# Antibody edits against the phosphocarrier protein HPr

The target is HPr from Gammaproteobacteria, a small phosphocarrier protein of the bacterial phosphotransferase system. The site spans mainly helices and their adjoining loops.

Target sequence: MLTTQCTIVNAKGMHARAAAEVVKLAECYQSNITIKYQGKQVSADNLLNLLTLAANCGKTVEITAEGADEKQAIVALESLFHQGFYES

Starting antibody Fv: VH: EVQLVQSGAEVKKPGASVKVSCKASGYTLTDYDMHWVRQAPGQGLEWIGYIIPGSGLPTYRRKFQGRVTMTADTSTSTVYMELSSLRSEDTAVYYCARPLPNTPSPFVLGYWGQGTLVTVSS VL: DVQVTQSPSSLSASVGDRVTITCRSSQSIKGLLPDDKLSWYLHKPGKAPQLLIYEASKRASGVPDRFSGSGSGTDFTLTISSLQPEDFATYYCQQINKGTVTFGQGTKVEIK

Backbone model:
């Protein structure tokens, strides 16, 4: 089990398009992936639940991956967040 | 312009090893994973695995576990795939491939090397 | 591992024909957007494979609009609306499941 922290850097934050990018990436991996923000923890493969986090630009979330490819998943998700979900 | 330039054709005997190189240009090697795919004569495409160049972390298809080693040299922008204990059925064209940019899937292969023919014969 | 089967294995067609190739997965592609894990590639002898379609229906940059993809779940289709001389090639679908890439066995499109 690996845990990391990622900061949201795109202006719109974790809105519908950004959350969809997280879901698409998480679904490529075998590992179970969860995102925690302000005491709320949701599965990264659930678009609607990701939106309930209401994580805005400048906020930091905790990402946990557990499984055979957990390190690969964490590296990929860190990159996605660092790139601002391919948004400004 | 993204380019992936592979090493030249190789002829090997059964039981030997081969190491194929893939030099990347037009982007920073550590920004994307590098995949390896092969095609044996008369066969379809077969995925071998990928490497994360920045960390050196590989992922191999189970069939190749124990026989394949992938490495990256970020100072030369080059990745390598080594296949050991070669058999005649390992005769194939080997390709390196890089993911498409600006998509969440690191498995959609948008850029390909020219291919390296590896021939294994007695 | 997930099995991916293309149909037909080969076909003969003339320039101008509409060509349809299907790809069937032995397991449904997991996800909220089930079409996001299926891609199509074109491969000619002596050349590198070329990405045509990703996420089931999105054309890659530079791919002519005669190529289109559709489908979801376990069944996906590549359509070439009007076959051109440069389209005689072998076509492969690709599926991602749990960190593993699987290609279909290929569909060879030959000139009639």

Numbering is sequential along each chain, and antibody residues are marked heavy-chain or light-chain. All structures and outcomes here are computed predictions, untested by experiment.

1. Q: Heavy-chain Y50 rests on target Q72, heavy-chain F107 on target C28 and Y29, and light-chain I96 on target C28. What do Y50H, F107D and I96V do together?

A: The candidate scores far below the start and cannot be placed reliably. Putting a charge in an aromatic contact may be costly, though no edit is isolated.

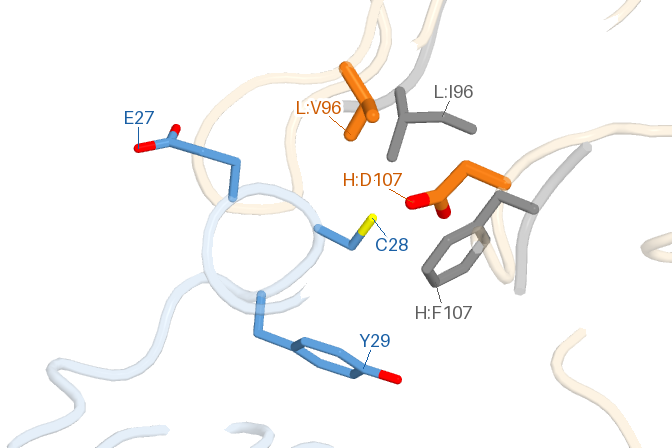
Heavy-chain F107D and light-chain I96V near target E27, C28 and Y29, with old side chains gray, new ones orange and target residues blue. Each close-up shows one of several predicted models, with close polar atoms joined by dashes; only those that persist from model to model count as bonds in the text.

2. Q: Heavy-chain T103 and light-chain L32 make backbone hydrogen bonds to target Y86 and E27 respectively. Light-chain L32 also touches target L47, and light-chain K98 touches target Q30. How do T103F, L32K and K98S fare?

A: This is a far poorer predicted binder, with no dependable placement. Lysine may be ill suited to the nonpolar target L47.

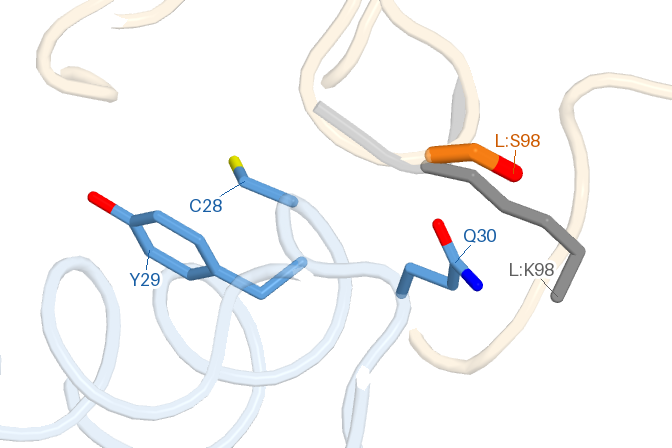
Light-chain K98S, overlaid on the earlier pose, near target C28, Y29 and Q30.

3. Q: Heavy-chain I52 lies against target Q72 and V75, while light-chain E55 forms a salt bridge with target K24. What follows from I52F and E55D?

A: By the model, binding is far less likely, and the pose is uncertain. The ring may crowd its neighbours, or the shorter acid may reach the lysine poorly.

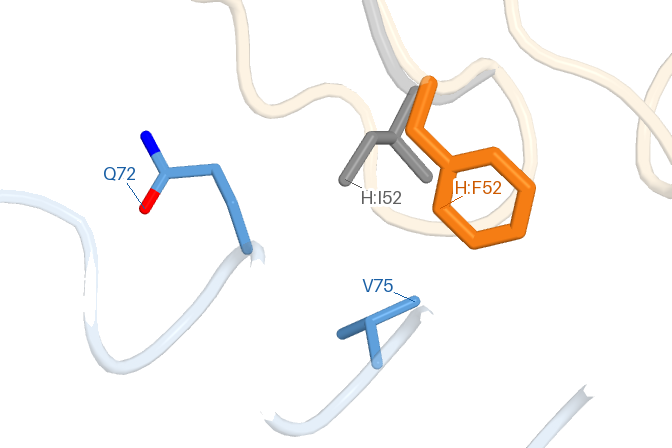
Heavy-chain I52F, overlaid on the earlier pose, near target Q72 and V75.

4. Q: Light-chain L33, in CDR-L1, touches target K24. What does L33F do?

A: It scores above the start and becomes the working design. Phenylalanine covers target A20, V23 and K24, and its backbone hydrogen-bonds to target E27. The broader ring probably fits this helix face more fully.

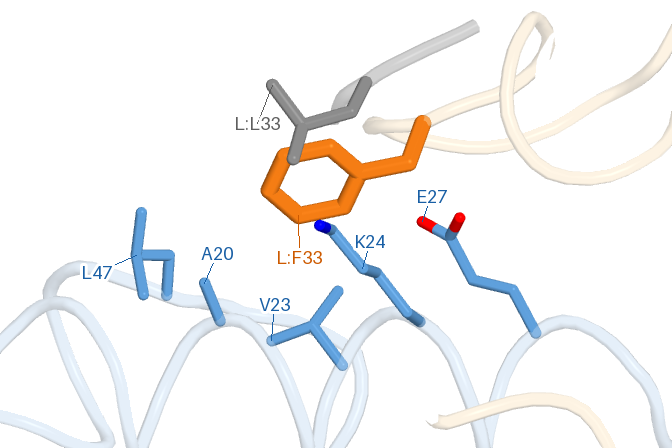
Light-chain L33F among target A20, V23, K24, E27 and L47.

5. Q: In CDR-H2, heavy-chain Y50 contacts target Q72, and heavy-chain L57 contacts target K71 and Q72. What about Y50R with L57Y?

A: The pair makes a poorer predicted binder. Neither new residue holds a steady contact, and heavy-chain F107 loses target Y29, suggesting that the disturbance spreads.

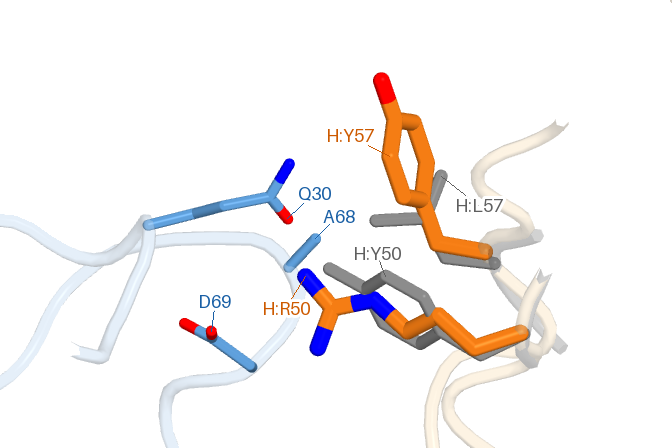
Heavy-chain Y50R and L57Y near target Q30, A68 and D69, with the old binder overlaid on the new pose.

6. Q: Heavy-chain I52 sits against target Q72 and V75. How does I52Y fare alone?

A: It scores below the working design. Tyrosine keeps only target V75, and heavy-chain P104 loses target E21. Together with candidate 3, this suggests that an aromatic ring fits poorly here.

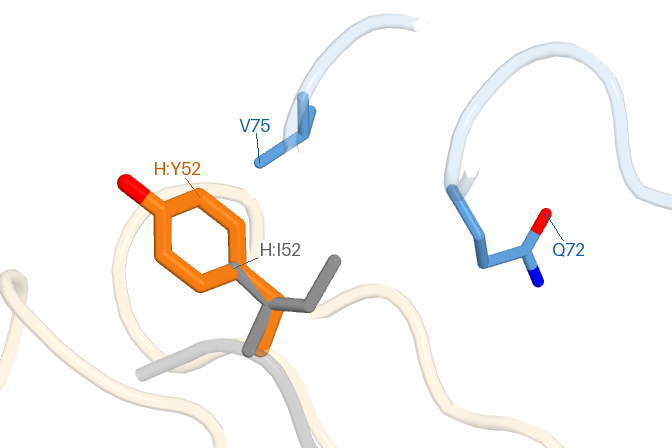
Heavy-chain I52Y beside target Q72 and V75.

7. Q: Heavy-chain P104, in CDR-H3, rests on target E21 and K24. What does P104N change?

A: The prediction is about level, and proline stays. Asparagine only grazes target Y86, so the proline's packing seems dispensable.

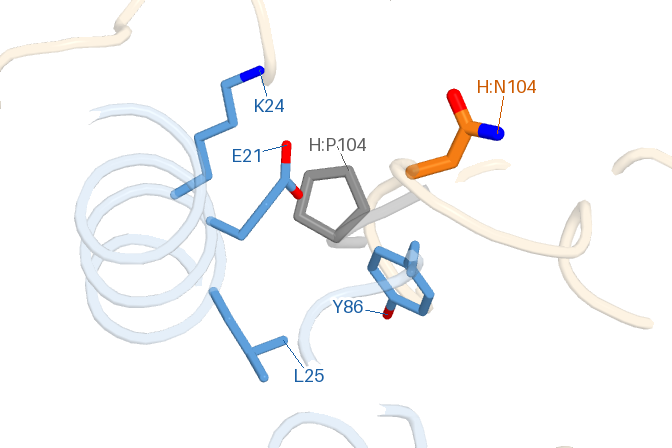
Heavy-chain P104N near target E21, K24, L25 and Y86.

8. Q: Heavy-chain P58 grazes target Q72, and light-chain P34 has no steady contact. What comes of P58F with P34A?

A: The candidate is more likely to bind, by the model, and both edits carry forward. Heavy-chain F58 makes a backbone hydrogen bond to target Q72, while light-chain A34 brushes target E27. Replacing either proline may let its loop settle more comfortably.

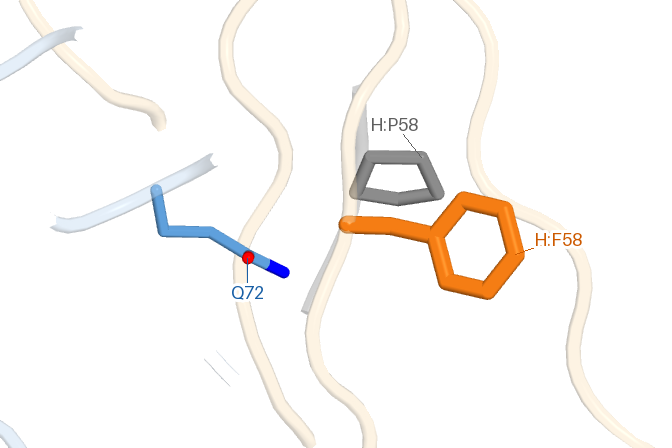
Heavy-chain P58F beside target Q72.

9. Q: Heavy-chain G54 and S55 lack steady contacts, and heavy-chain S105 just reaches target C28. How do G54S, S55V and S105I fare?

A: They give a better predicted binder, the new working design. Heavy-chain I105 packs against target C28 and heavy-chain V55 brushes target V75, although heavy-chain F58 loses its hydrogen bond. Added nonpolar contact is a plausible reason, with the credit unassigned.

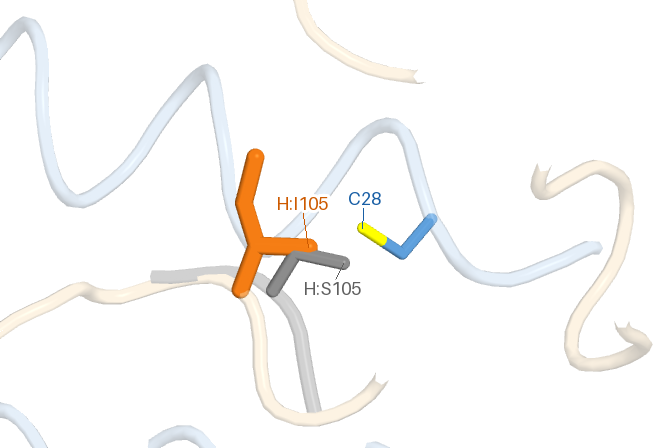
Heavy-chain S105I beside target C28.

10. Q: Light-chain A34 lightly touches target E27. What does A34R do?

A: It scores about the same, and alanine stays. Arginine also only skims target E27, forming no salt bridge despite the opposite charge.

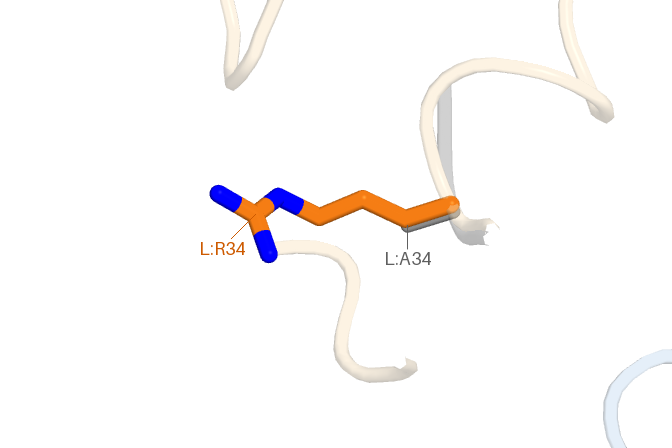
Light-chain A34R, with no target residue close enough to draw.

11. Q: Heavy-chain T103 and light-chain G99 hydrogen-bond through their backbones to target Y86 and C28 respectively. What follows from T103R and G99H?

A: By the model, this candidate is less likely to bind. Both bonds persist, and histidine adds packing against target Y29 and D69 and a hydrogen bond to the latter. Light-chain I96 loses target C28, which may offset those gains.

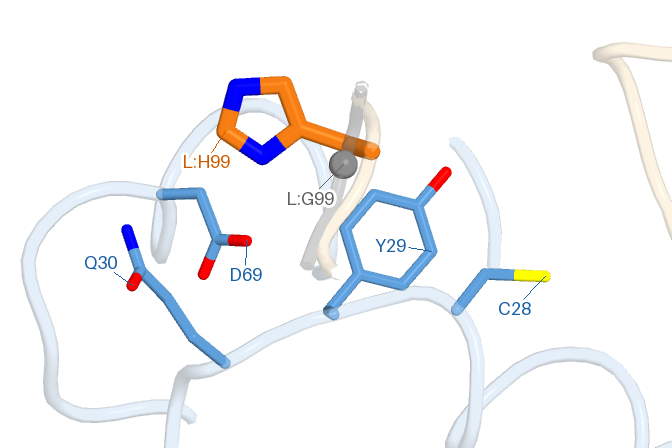
Light-chain G99H near target C28, Y29, Q30 and D69.

12. Q: Heavy-chain F58 now has no steady contact. Light-chain K37 forms a salt bridge with target E27, touches target C28 and hydrogen-bonds to the backbone of target K24. What about F58P with K37Y?

A: The prediction hardly moves, and neither edit is kept. Tyrosine preserves the packing and the bond to target K24, and replaces the salt bridge with a hydrogen bond, so the charge may be optional.

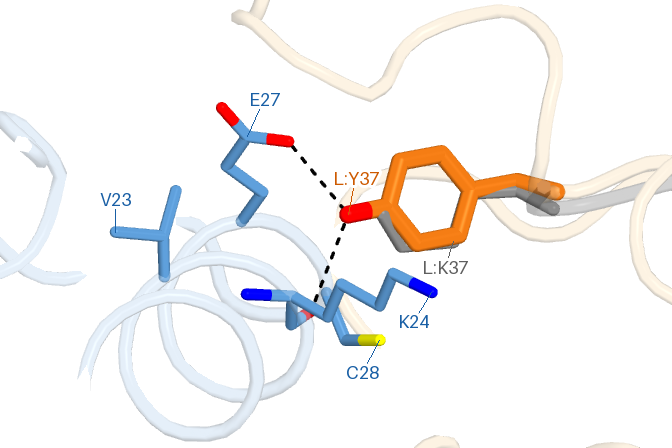
Light-chain K37Y near target V23, K24, E27 and C28.

13. Q: In CDR-H3, heavy-chain N102 skims target Y86, and heavy-chain V108 has no steady contact. How do N102G and V108I fare?

A: The candidate scores above the working design and replaces it. Neither new residue touches the target steadily, so the contacts do not explain the gain.

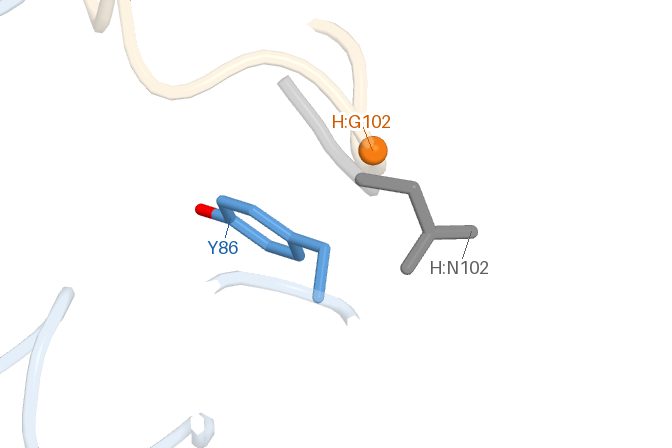
Heavy-chain N102G near target Y86.

14. Q: Heavy-chain L57 touches target K71 and Q72, heavy-chain P104 touches target E21 and K24, and light-chain D36 forms a salt bridge with target K24. What do L57Q, P104N and D36E do?

A: The result is a poorer predicted binder. Asparagine gains hydrogen bonds to target E21 and the salt bridge survives, but glutamine loses target Q72. Since heavy-chain P104N was neutral earlier, the other edits are likelier causes.

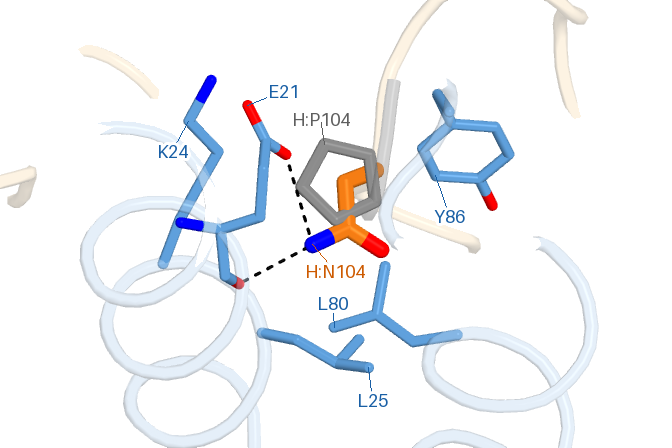
Heavy-chain P104N among target E21, K24, L25, L80 and Y86.

15. Q: Light-chain A34 brushes target E27, and light-chain K37 engages target K24, E27 and C28. What comes of A34G with K37Y?

A: It scores far below the working design. Tyrosine makes the same contacts as in candidate 12, and glycine still brushes target E27. The contacts explain little, but glycine may loosen CDR-L1, alone or in combination with tyrosine.

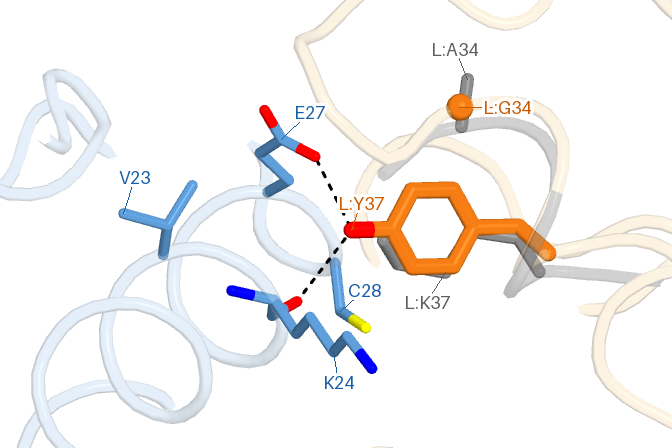
Light-chain K37Y and A34G near target V23, K24, E27 and C28.

16. Q: Heavy-chain P104 rests on target E21 and K24, light-chain G31 grazes target E27, and light-chain K37 pairs with that same acid. How do P104F, G31K and K37H fare?

A: Binding is about as likely as before, by the model, and the working design stands. Phenylalanine reaches target L80, Q83, F85 and Y86, and the new lysine hydrogen-bonds to the backbone of target E27. The loss of salt bridges at light-chain positions 37 and 55 may cancel these gains.

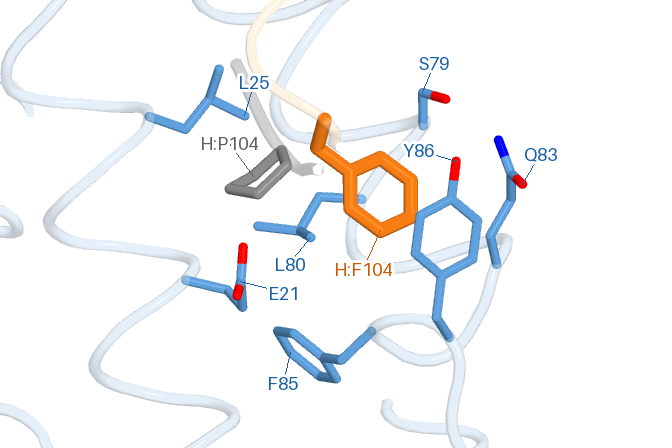
Heavy-chain P104F near target L80, Q83, F85 and Y86.

17. Q: Heavy-chain T103 now only skims target Y86, heavy-chain I105 lies against target C28, and light-chain E55 pairs with target K24. What follows from T103L, I105V and E55L?

A: This is a far poorer predicted binder. Both edited heavy-chain positions keep their contacts, but light-chain L55 holds none, and heavy-chain P104 and P106 lose target K24 and L25 respectively. Removing the acid is a plausible cause, though candidate 16 tolerates losing its salt bridge.

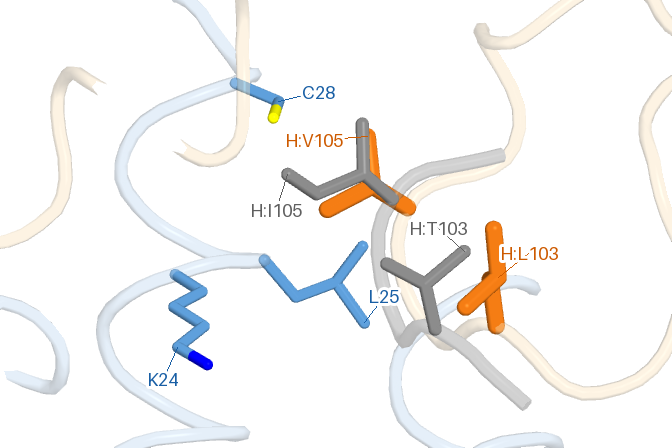
Heavy-chain I105V and T103L near target K24, L25 and C28.

Candidate 13 is the best overall, scoring far above the start with a confidently predicted interface. It carries heavy-chain G54S, S55V, P58F, N102G, S105I and V108I, plus light-chain L33F and P34A.

Final sequence: VH: EVQLVQSGAEVKKPGASVKVSCKASGYTLTDYDMHWVRQAPGQGLEWIGYIIPSVGLFTYRRKFQGRVTMTADTSTSTVYMELSSLRSEDTAVYYCARPLPGTPIPFILGYWGQGTLVTVSS VL: DVQVTQSPSSLSASVGDRVTITCRSSQSIKGLFADDKLSWYLHKPGKAPQLLIYEASKRASGVPDRFSGSGSGTDFTLTISSLQPEDFATYYCQQINKGTVTFGQGTKVEIK

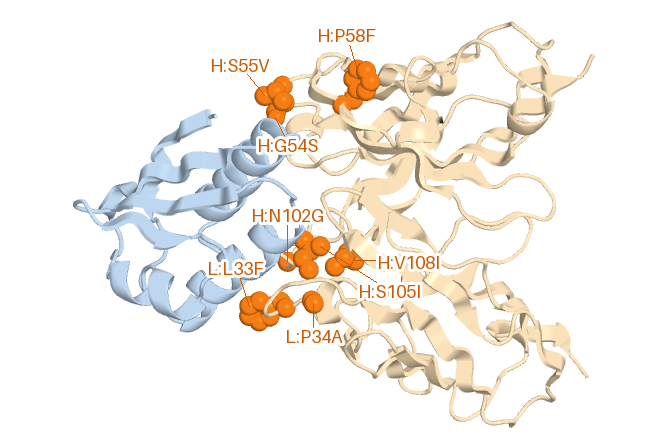
The final complex, with the target pale blue, the binder pale orange and side chains that differ from the start as orange spheres.

The predictions favor nonpolar cover along the target helix from A20 to C28. Phenylalanine at light-chain 33 is the only gain traced to a single edit, and it is accompanied by light-chain L32 and I96 and heavy-chain I105, P106 and F107. Around target K71, Q72 and V75, they favor aliphatic heavy-chain I52 and L57, with heavy-chain T59 supplying a hydrogen bond. The best model pairs target K24 with the acids light-chain D36 and E55, and target E27 with light-chain K37, where other hydrogen-bond donors can be tolerated. Heavy-chain 104 also appears permissive.

The predictions argue against aromatic rings at heavy-chain 52. Less certainly, because these edits come in groups, they disfavor replacing heavy-chain Y50 or L57 or light-chain E55 or G99, putting charge at heavy-chain 107 or light-chain 32, and placing glycine at light-chain 34. Extra contacts alone do not ensure a better predicted binder.